Antibody substitutions against the fourth winged-helix domain of SelB

This site on the fourth winged-helix domain of bacterial elongation factor SelB mixes charged helical surface with nonpolar side chains and loop backbone. An antibody Fv has to cover the nonpolar parts while leaving the polar groups with either a partner or access to water. All structures and binding effects described here are computed, and none is measured.

Target sequence: MQVPSPDELINTLKLDRNTARKIIQLMVKENALVKISDDMLIHRATVDKLIADVKALKSKNPKMGVGEFKDLTGVSRKFAIPLLEYLDRQRVTRRVGDERMIL

Starting Fv: VH: QVQLQQSGAELAKPGASVNLSCKASGYTFTSGEMHWVKQRPGQGLEWIGYIKPKFGIASYNQQFKDKATLTADKSSSTAYMQLSRLTYEDSSVYYCARSNKYLLGIFSYFDVWGTGTTVTVSS VL: DVLMTQIPLSLPVSLGDQASISCRSSQNLIDLLGNNGLEWYLQKPGQSPKLLIYKGSNRASGVPDRFSGSGSGTDFTLKISRVEAEDLGVYYCFQGFAVTLTFGSGTKLEIK

In silico complex, binder last:
Amino acid sequence: MQVPSPDELINTLKLDRNTARKIIQLMVKENALVKISDDMLIHRATVDKLIADVKALKSKNPKMGVGEFKDLTGVSRKFAIPLLEYLDRQRVTRRVGDERMIL
Amino acid sequence: QVQLQQSGAELAKPGASVNLSCKASGYTFTSGEMHWVKQRPGQGLEWIGYIKPKFGIASYNQQFKDKATLTADKSSSTAYMQLSRLTYEDSSVYYCARSNKYLLGIFSYFDVWGTGTTVTVSS
Amino acid sequence: DVLMTQIPLSLPVSLGDQASISCRSSQNLIDLLGNNGLEWYLQKPGQSPKLLIYKGSNRASGVPDRFSGSGSGTDFTLKISRVEAEDLGVYYCFQGFAVTLTFGSGTKLEIK
């Protein structure tokens, strides 16, 4: 699974760059888009499904490595690390060495 | 060809439980999600939830979390739904449906549906 | 939950008529790549539901080209250019996007 960059998203809006950037900023402010990292925006519905699946995994195995996360989500490592760091900030996971504990 | 064969009709009393099965063939059972949908007689469709057979994890519509339990047996390529504490409102046709997803998206769409299982709850 | 509102609930037609069914979602169904999470299903009498349209406008395998889906954001339309007897049944819009998946209430396409 690939995620478009902010520039790719801007290019699809058929608007001048400043107006497109303001619309994206408004969508982030209103929680329609979630800023995972500077280069990564994800729709709120996608993030919610991700969190639900990770929380459901806790009862099977509360420890999750990057490999297991990639298997669960279908994302490449490039997208997996920012998403895991986001989950850490949201207190869905906590980093423990090379793994995450699902909270 | 992809097929979802569901178990036969169930007649049950209020308060009982039933187990419904959905046997998959023609594709890799562990490659996606199996969803369940309820349809009361003469009524519309209600989504119940899904199971990811590879991981044994399930997600539920909040309205069904205390009613339905979703499991899967990878060795027989069969998904199961248990309905507990049956009431007359549980009398319905229940469908399983295979989810397929877009590349680069997470949208679910049900490209193959099971044959349906009728559950009748009566005294 | 995402509310899916269908209009009309019943659509009486004569064979050969054009038919149009509307669906409105309470939330935007477009992903970051511009893909539409709106789907249409047809349930013919006595049958399981069958996928008709996915991604808002893509016809599923075996679906005739007289069926077309359109719309964006929160407003979606299914059109049938010339209704045939095999098209009768209940049409459901559906969003496969959110955590809780939801169907519209259905539109029964039936003979006048």

Numbering runs sequentially along each chain and follows no antibody scheme. Binder residues carry VH or VL, and residues without a prefix belong to the target. Each mutant is built on the best design so far.

The first mutant combines VH A58I and VL V99N. VH A58 grazes A56, while VL V99 in CDR-L3 rests against D48 and K49. Here the substitutions sharply lower predicted binding, and the starting design stays. The mutant cannot be placed reliably on the target, so contacts cannot say whether added bulk or added polarity is responsible.

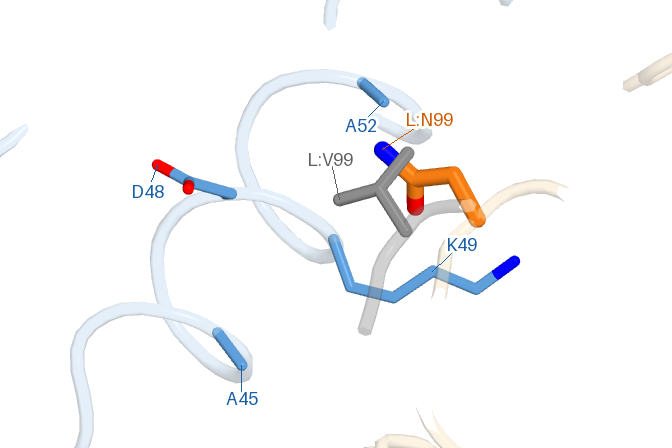
VL V99N near A45, D48, K49 and A52, with the old side chain gray, the new one orange and target residues blue. In every panel, a dashed line is a polar contact in that particular model; the description keeps to bonds found in a majority of the models.

VH I106V shortens a CDR-H3 residue lying against T46, and VL L32M changes a CDR-L1 residue lying against the target's L33. Compared with the starting design, the mutant is predicted to be better, and both substitutions are kept. VH V106 has no lasting contact and VH K52 loses its hydrogen bond to the L72 backbone, but VL M32 reaches V3, P4 and I42. Flexible methionine may fit this nonpolar patch better, though its effect is not isolated.

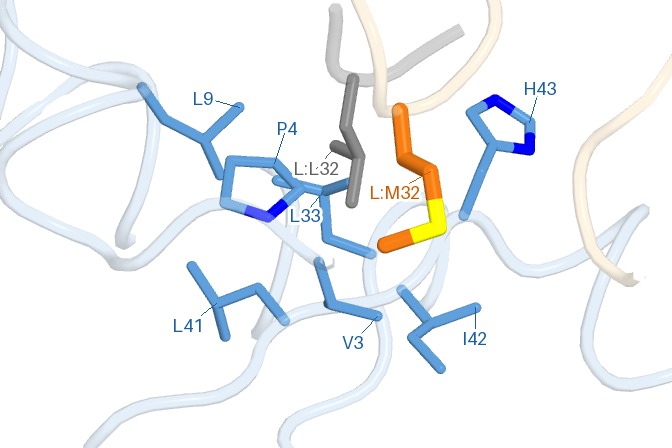
VL L32M among target residues V3, P4, L9, L33 and I42.

VH G56W comes with VH L104F. The CDR-H2 glycine brushes K60, while the CDR-H3 leucine contacts T46, T73 and V75 and forms a backbone-to-backbone hydrogen bond with T73. Following these substitutions, the modelled complex is far less stable, and neither is kept. The tryptophan still only brushes K60, and the phenylalanine holds no steady contact. The ring probably cannot fit where leucine sits, although replacing glycine may also strain CDR-H2.

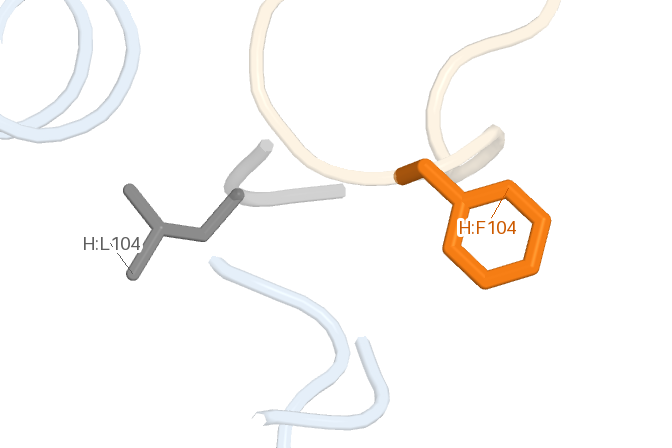
VH L104F, with the old binder laid onto the new pose and no target residue close enough to draw.

VH E33D shortens the CDR-H1 side chain that forms a salt bridge with K49, and VH G105S replaces a glycine that skims T46. Against the target, this mutant is predicted to perform worse than the best design so far and is dropped. VH D33 loses the bridge, VH S105 just reaches K49, and VL M32 shifts from P4 to L13 and M27. Aspartate seems too short for the bridge, but serine could also cause the decline by restricting CDR-H3.

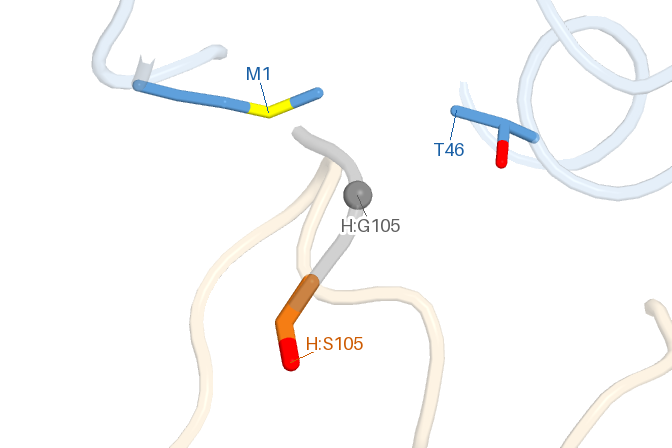
VH G105S beside M1 and T46.

VH Y50V and VH Y102L each remove a tyrosine. VH Y50 in CDR-H2 lies against K49 and hydrogen-bonds to it and to D53, while VH Y102 grazes L72 and T73. Here the pair lowers predicted binding and is discarded. Neither new residue keeps a steady contact, and the VH E33 bridge to K49 disappears. Valine lacks tyrosine's reach and hydroxyl, a plausible handicap opposite this charged helix.

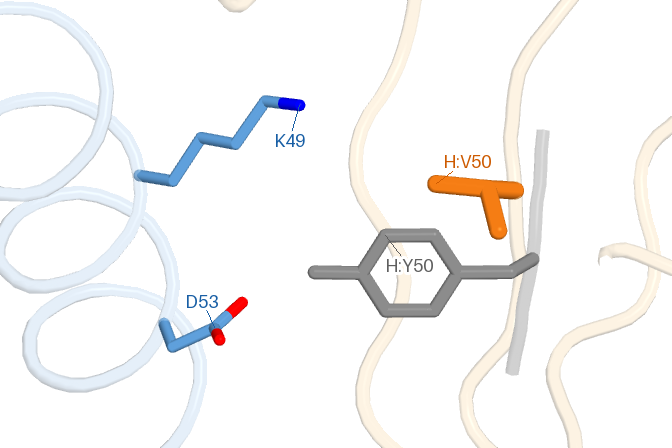
VH Y50V opposite K49 and D53.

VH I57V trims a CDR-H2 residue covering D53, A56 and L57, and VH Y102P replaces the tyrosine near L72 and T73. Set against the best design so far, the mutant is computed to be worse and is not retained. VH V57 loses D53 and VH P102 only skims G74, although VH K52 regains its bond to L72. The cost could lie in reduced packing or in proline's constraint on CDR-H3.

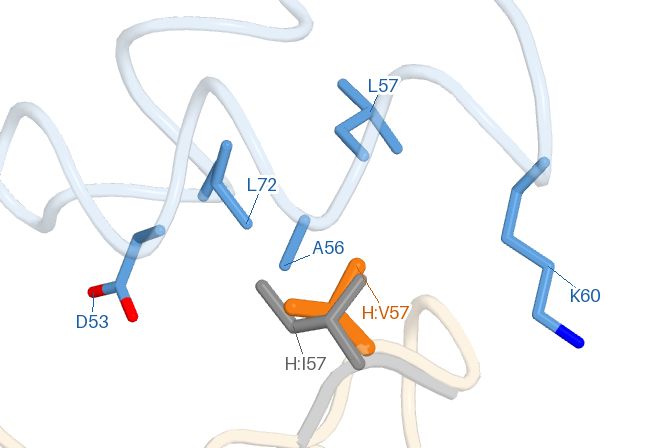
VH I57V with D53, A56, L57, K60 and L72.

VH F55I is paired with VL N36S. VH F55 in CDR-H2 rests on L57, D71 and L72, whereas VL N36 has no regular contact. With these substitutions the modelled complex is more stable, and both carry forward. VH I55 keeps the ring's partners and adds E68, VH I57 gains L72, and VH K52 bonds to the L72 backbone. VL S36 remains out of contact. The smaller, branched side chain may let CDR-H2 settle closer.

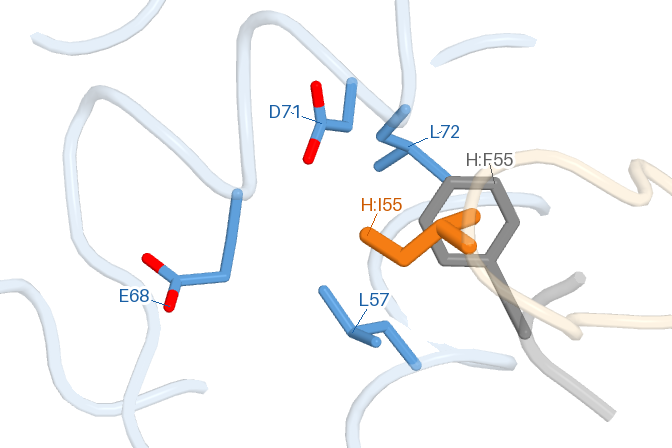
VH F55I against L57, E68, D71 and L72.

VH K52R changes the lysine that bridges to D53 and bonds to the L72 backbone, while VH L103W enlarges a residue lying on T73 and G74. This mutant is expected to bind less well than the best design so far and is set aside. Arginine preserves both interactions, but tryptophan moves to M1 and V75. VH K54 loses its packing and salt bridge with D71, and VH I55 loses L57, suggesting that the added bulk displaces CDR-H2.

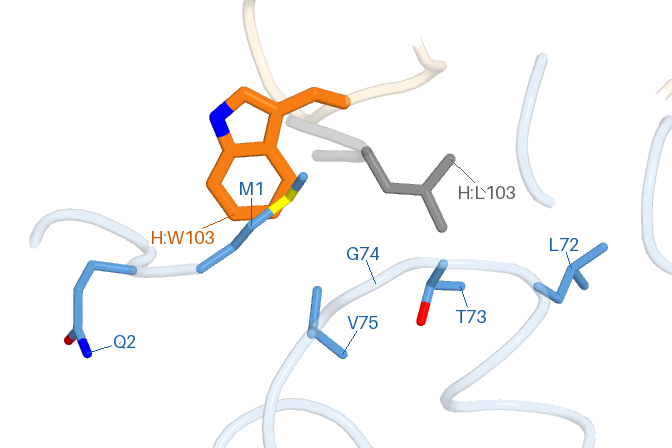
VH L103W near M1, Q2, T73, G74 and V75.

VH L103M alters the same leucine on T73 and G74, and VL L33F replaces a CDR-L1 leucine that only grazes P4, L9 and T12. Here the substitutions raise predicted binding, and both are adopted. VL F33 sits against P4 and L9, while VH M103 merely brushes Q2. VH F107 gains A45, and K49 trades its VH E33 salt bridge for a hydrogen bond to the VL G96 backbone. The ring plausibly fills nonpolar space that leucine leaves open.

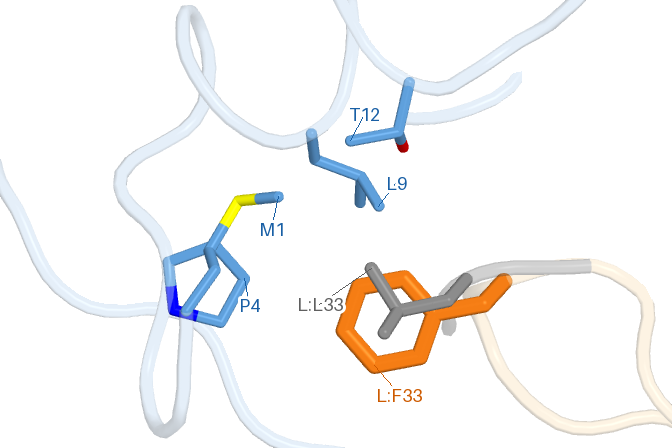
VL L33F beside M1, P4, L9 and T12.

VH I55F restores phenylalanine where isoleucine contacts L57, E68, D71 and L72, and VH K101N replaces a lysine with no steady contact. Relative to the best design so far, the prediction is worse, so neither stays. The ring holds only D71 and L72, and VH N101 skims K49. The VH E33 bridge returns, but VH K52 and VH I57 lose L72, as if the ring pushes the loop away.

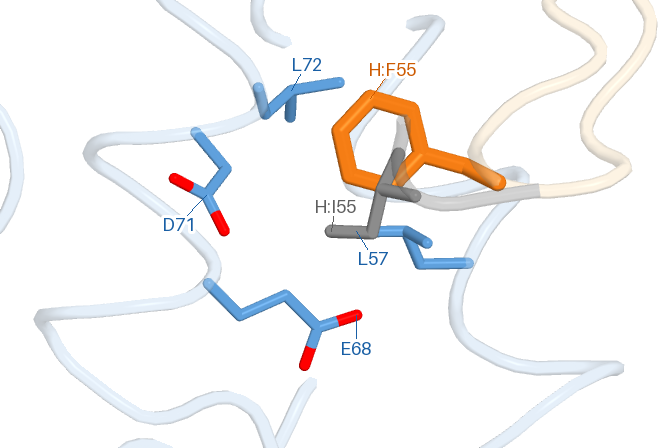
VH I55F with L57, E68, D71 and L72.

VH I57V now accompanies VL L101Y. VH I57 covers D53, A56, L57 and L72, and VL L101 in CDR-L3 just reaches K49. After these substitutions the modelled complex is about equally stable, and the best design so far stands. Valine gives up D53, tyrosine leans on K49, VH L104 gains L83 and VH F107 loses A45. Small gains and losses may cancel.

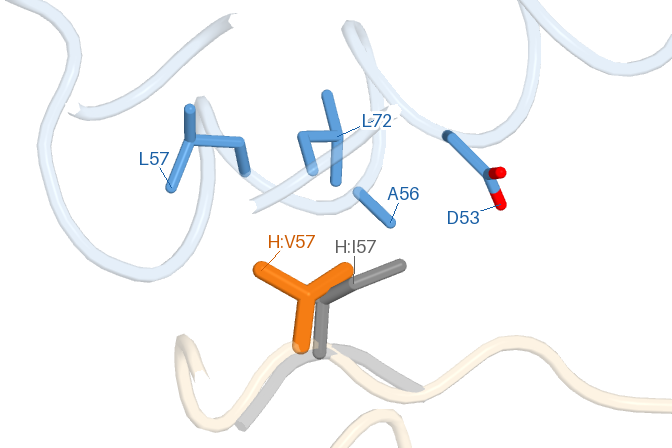
VH I57V against D53, A56, L57 and L72.

VH I55F and VH I57V together alter the isoleucines that share L57 and L72, the former also touching E68 and D71, the latter D53 and A56. Against the target, this mutant is predicted to perform far worse than the best design so far and is rejected. VH F55 loses L57 and E68, and VH V57 loses D53 and L72. Farther away, VL F33 leaves L9 and VL G96 loses K49. Disturbing both neighbours may shift the whole Fv.

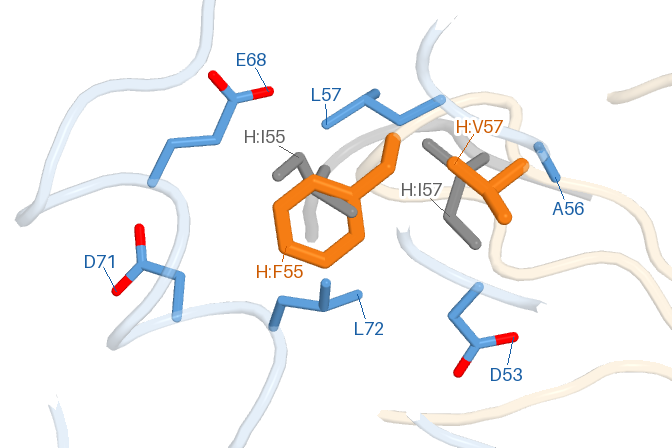
VH I55F and VH I57V with D53, A56, L57, E68, D71 and L72.

VL F33L removes the ring on P4 and L9, and VL F97M removes the CDR-L3 ring on H43 and A45. Here the pair lowers computed binding and is not kept. VL L33 only grazes P4, L9 and T12, whereas VL M97 retains both partners, and VH Y102 loses T73. Looser CDR-L1 packing is a likely cause, though a cost from methionine cannot be excluded.

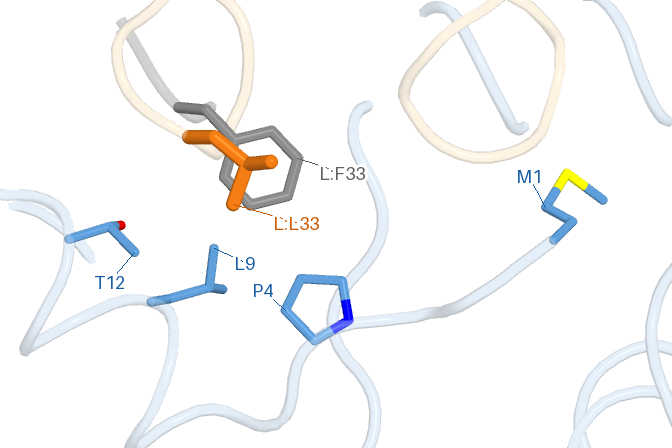
VL F33L near M1, P4, L9 and T12.

VH I57V, at the position covering D53, A56, L57 and L72, is combined with VH K101N, at a position without steady contact. Compared with the best design so far, the mutant is predicted to be roughly equivalent and does not replace it. Valine again loses D53, and asparagine stays unengaged. VH F107 leaves A45, while VH Y102 gains G74 and a hydrogen bond to the D71 backbone, which may compensate.

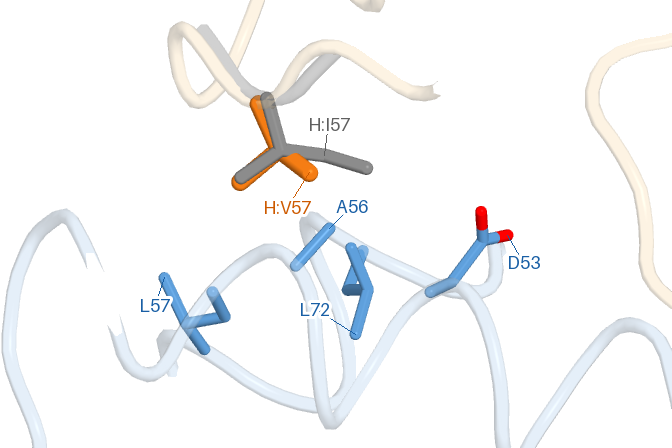
VH I57V beside D53, A56, L57 and L72.

VH I55F and VL L101Y replace the isoleucine on L57, E68, D71 and L72 and the leucine that brushes K49. Following these substitutions, the modelled complex is less stable, and both are dropped. VL Y101 hydrogen-bonds to K49, but VH F55 misses E68, and VH K52 and VH I57 again lose L72. Since VL L101Y and VH K101N are each tolerated alongside VH I57V, the ring at VH 55 is the likelier liability.

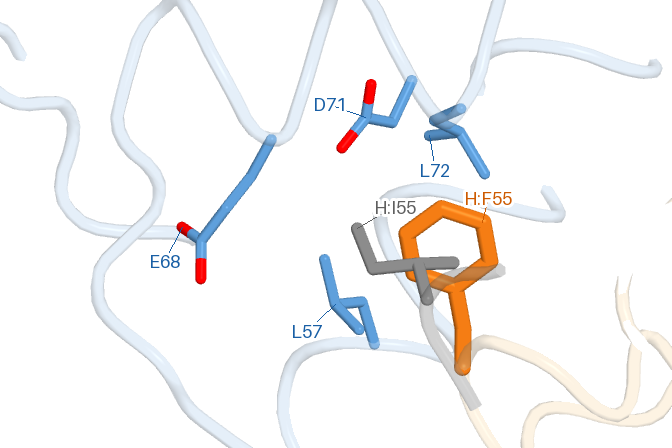
VH I55F opposite L57, E68, D71 and L72.

VH K52N replaces the lysine linking D53 and the L72 backbone, and VH L104T replaces the leucine seated among Q2, I42, T46 and V75. This mutant is predicted to fare far worse than the best design so far and is discarded. Asparagine keeps the backbone bond but loses the salt bridge, and VH E33 comes close to the like-charged D53. Threonine only skims M1 and Q2. Lost charge pairing and lost nonpolar packing could both contribute.

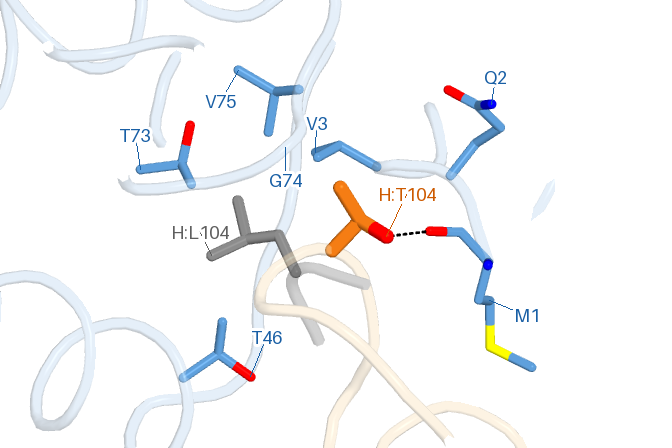
VH L104T with M1, Q2, T46, T73 and V75.

The best design overall carries VH F55I, VH L103M, VH I106V, VL L32M, VL L33F and VL N36S. It is predicted to bind far better than the starting Fv, and its interface is modelled with confidence.

Final Fv: VH: QVQLQQSGAELAKPGASVNLSCKASGYTFTSGEMHWVKQRPGQGLEWIGYIKPKIGIASYNQQFKDKATLTADKSSSTAYMQLSRLTYEDSSVYYCARSNKYMLGVFSYFDVWGTGTTVTVSS VL: DVLMTQIPLSLPVSLGDQASISCRSSQNLIDMFGNSGLEWYLQKPGQSPKLLIYKGSNRASGVPDRFSGSGSGTDFTLKISRVEAEDLGVYYCFQGFAVTLTFGSGTKLEIK

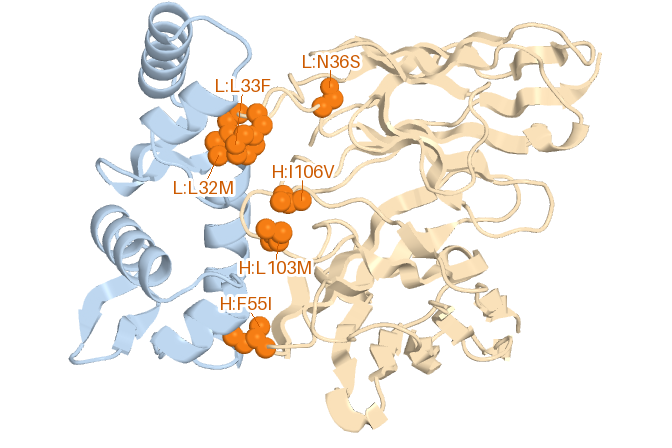
The whole final complex, with the target pale blue, the binder pale orange and side chains that differ from the start as orange spheres.

Because the substitutions come in pairs, the preferences of individual positions are inferences. In CDR-H2, the predictions favor branched aliphatic residues over L57 and L72: isoleucine at VH 55, and isoleucine at VH 57, where valine is tolerated in the mutants that retain VH I55. Beside them, D53 is served by the hydroxyl of VH Y50 and the positive charge of VH K52, which also bonds to the L72 backbone. In CDR-H3, they favor leucine at VH 104 against T46 and V75, and tyrosine at VH 102.

On the VL side, the predictions favor methionine at VL 32 and phenylalanine at VL 33 over P4 and L9, with VL F97 on H43 and A45 and VL V99 against D48 and K49. A salt bridge to K49 appears optional, since the best design lacks it and several poorer mutants have it. The changes to avoid are a ring at VH 55, an aromatic or small polar residue at VH 104, a polar residue at VL 99, and removal of the groups that pair with D53.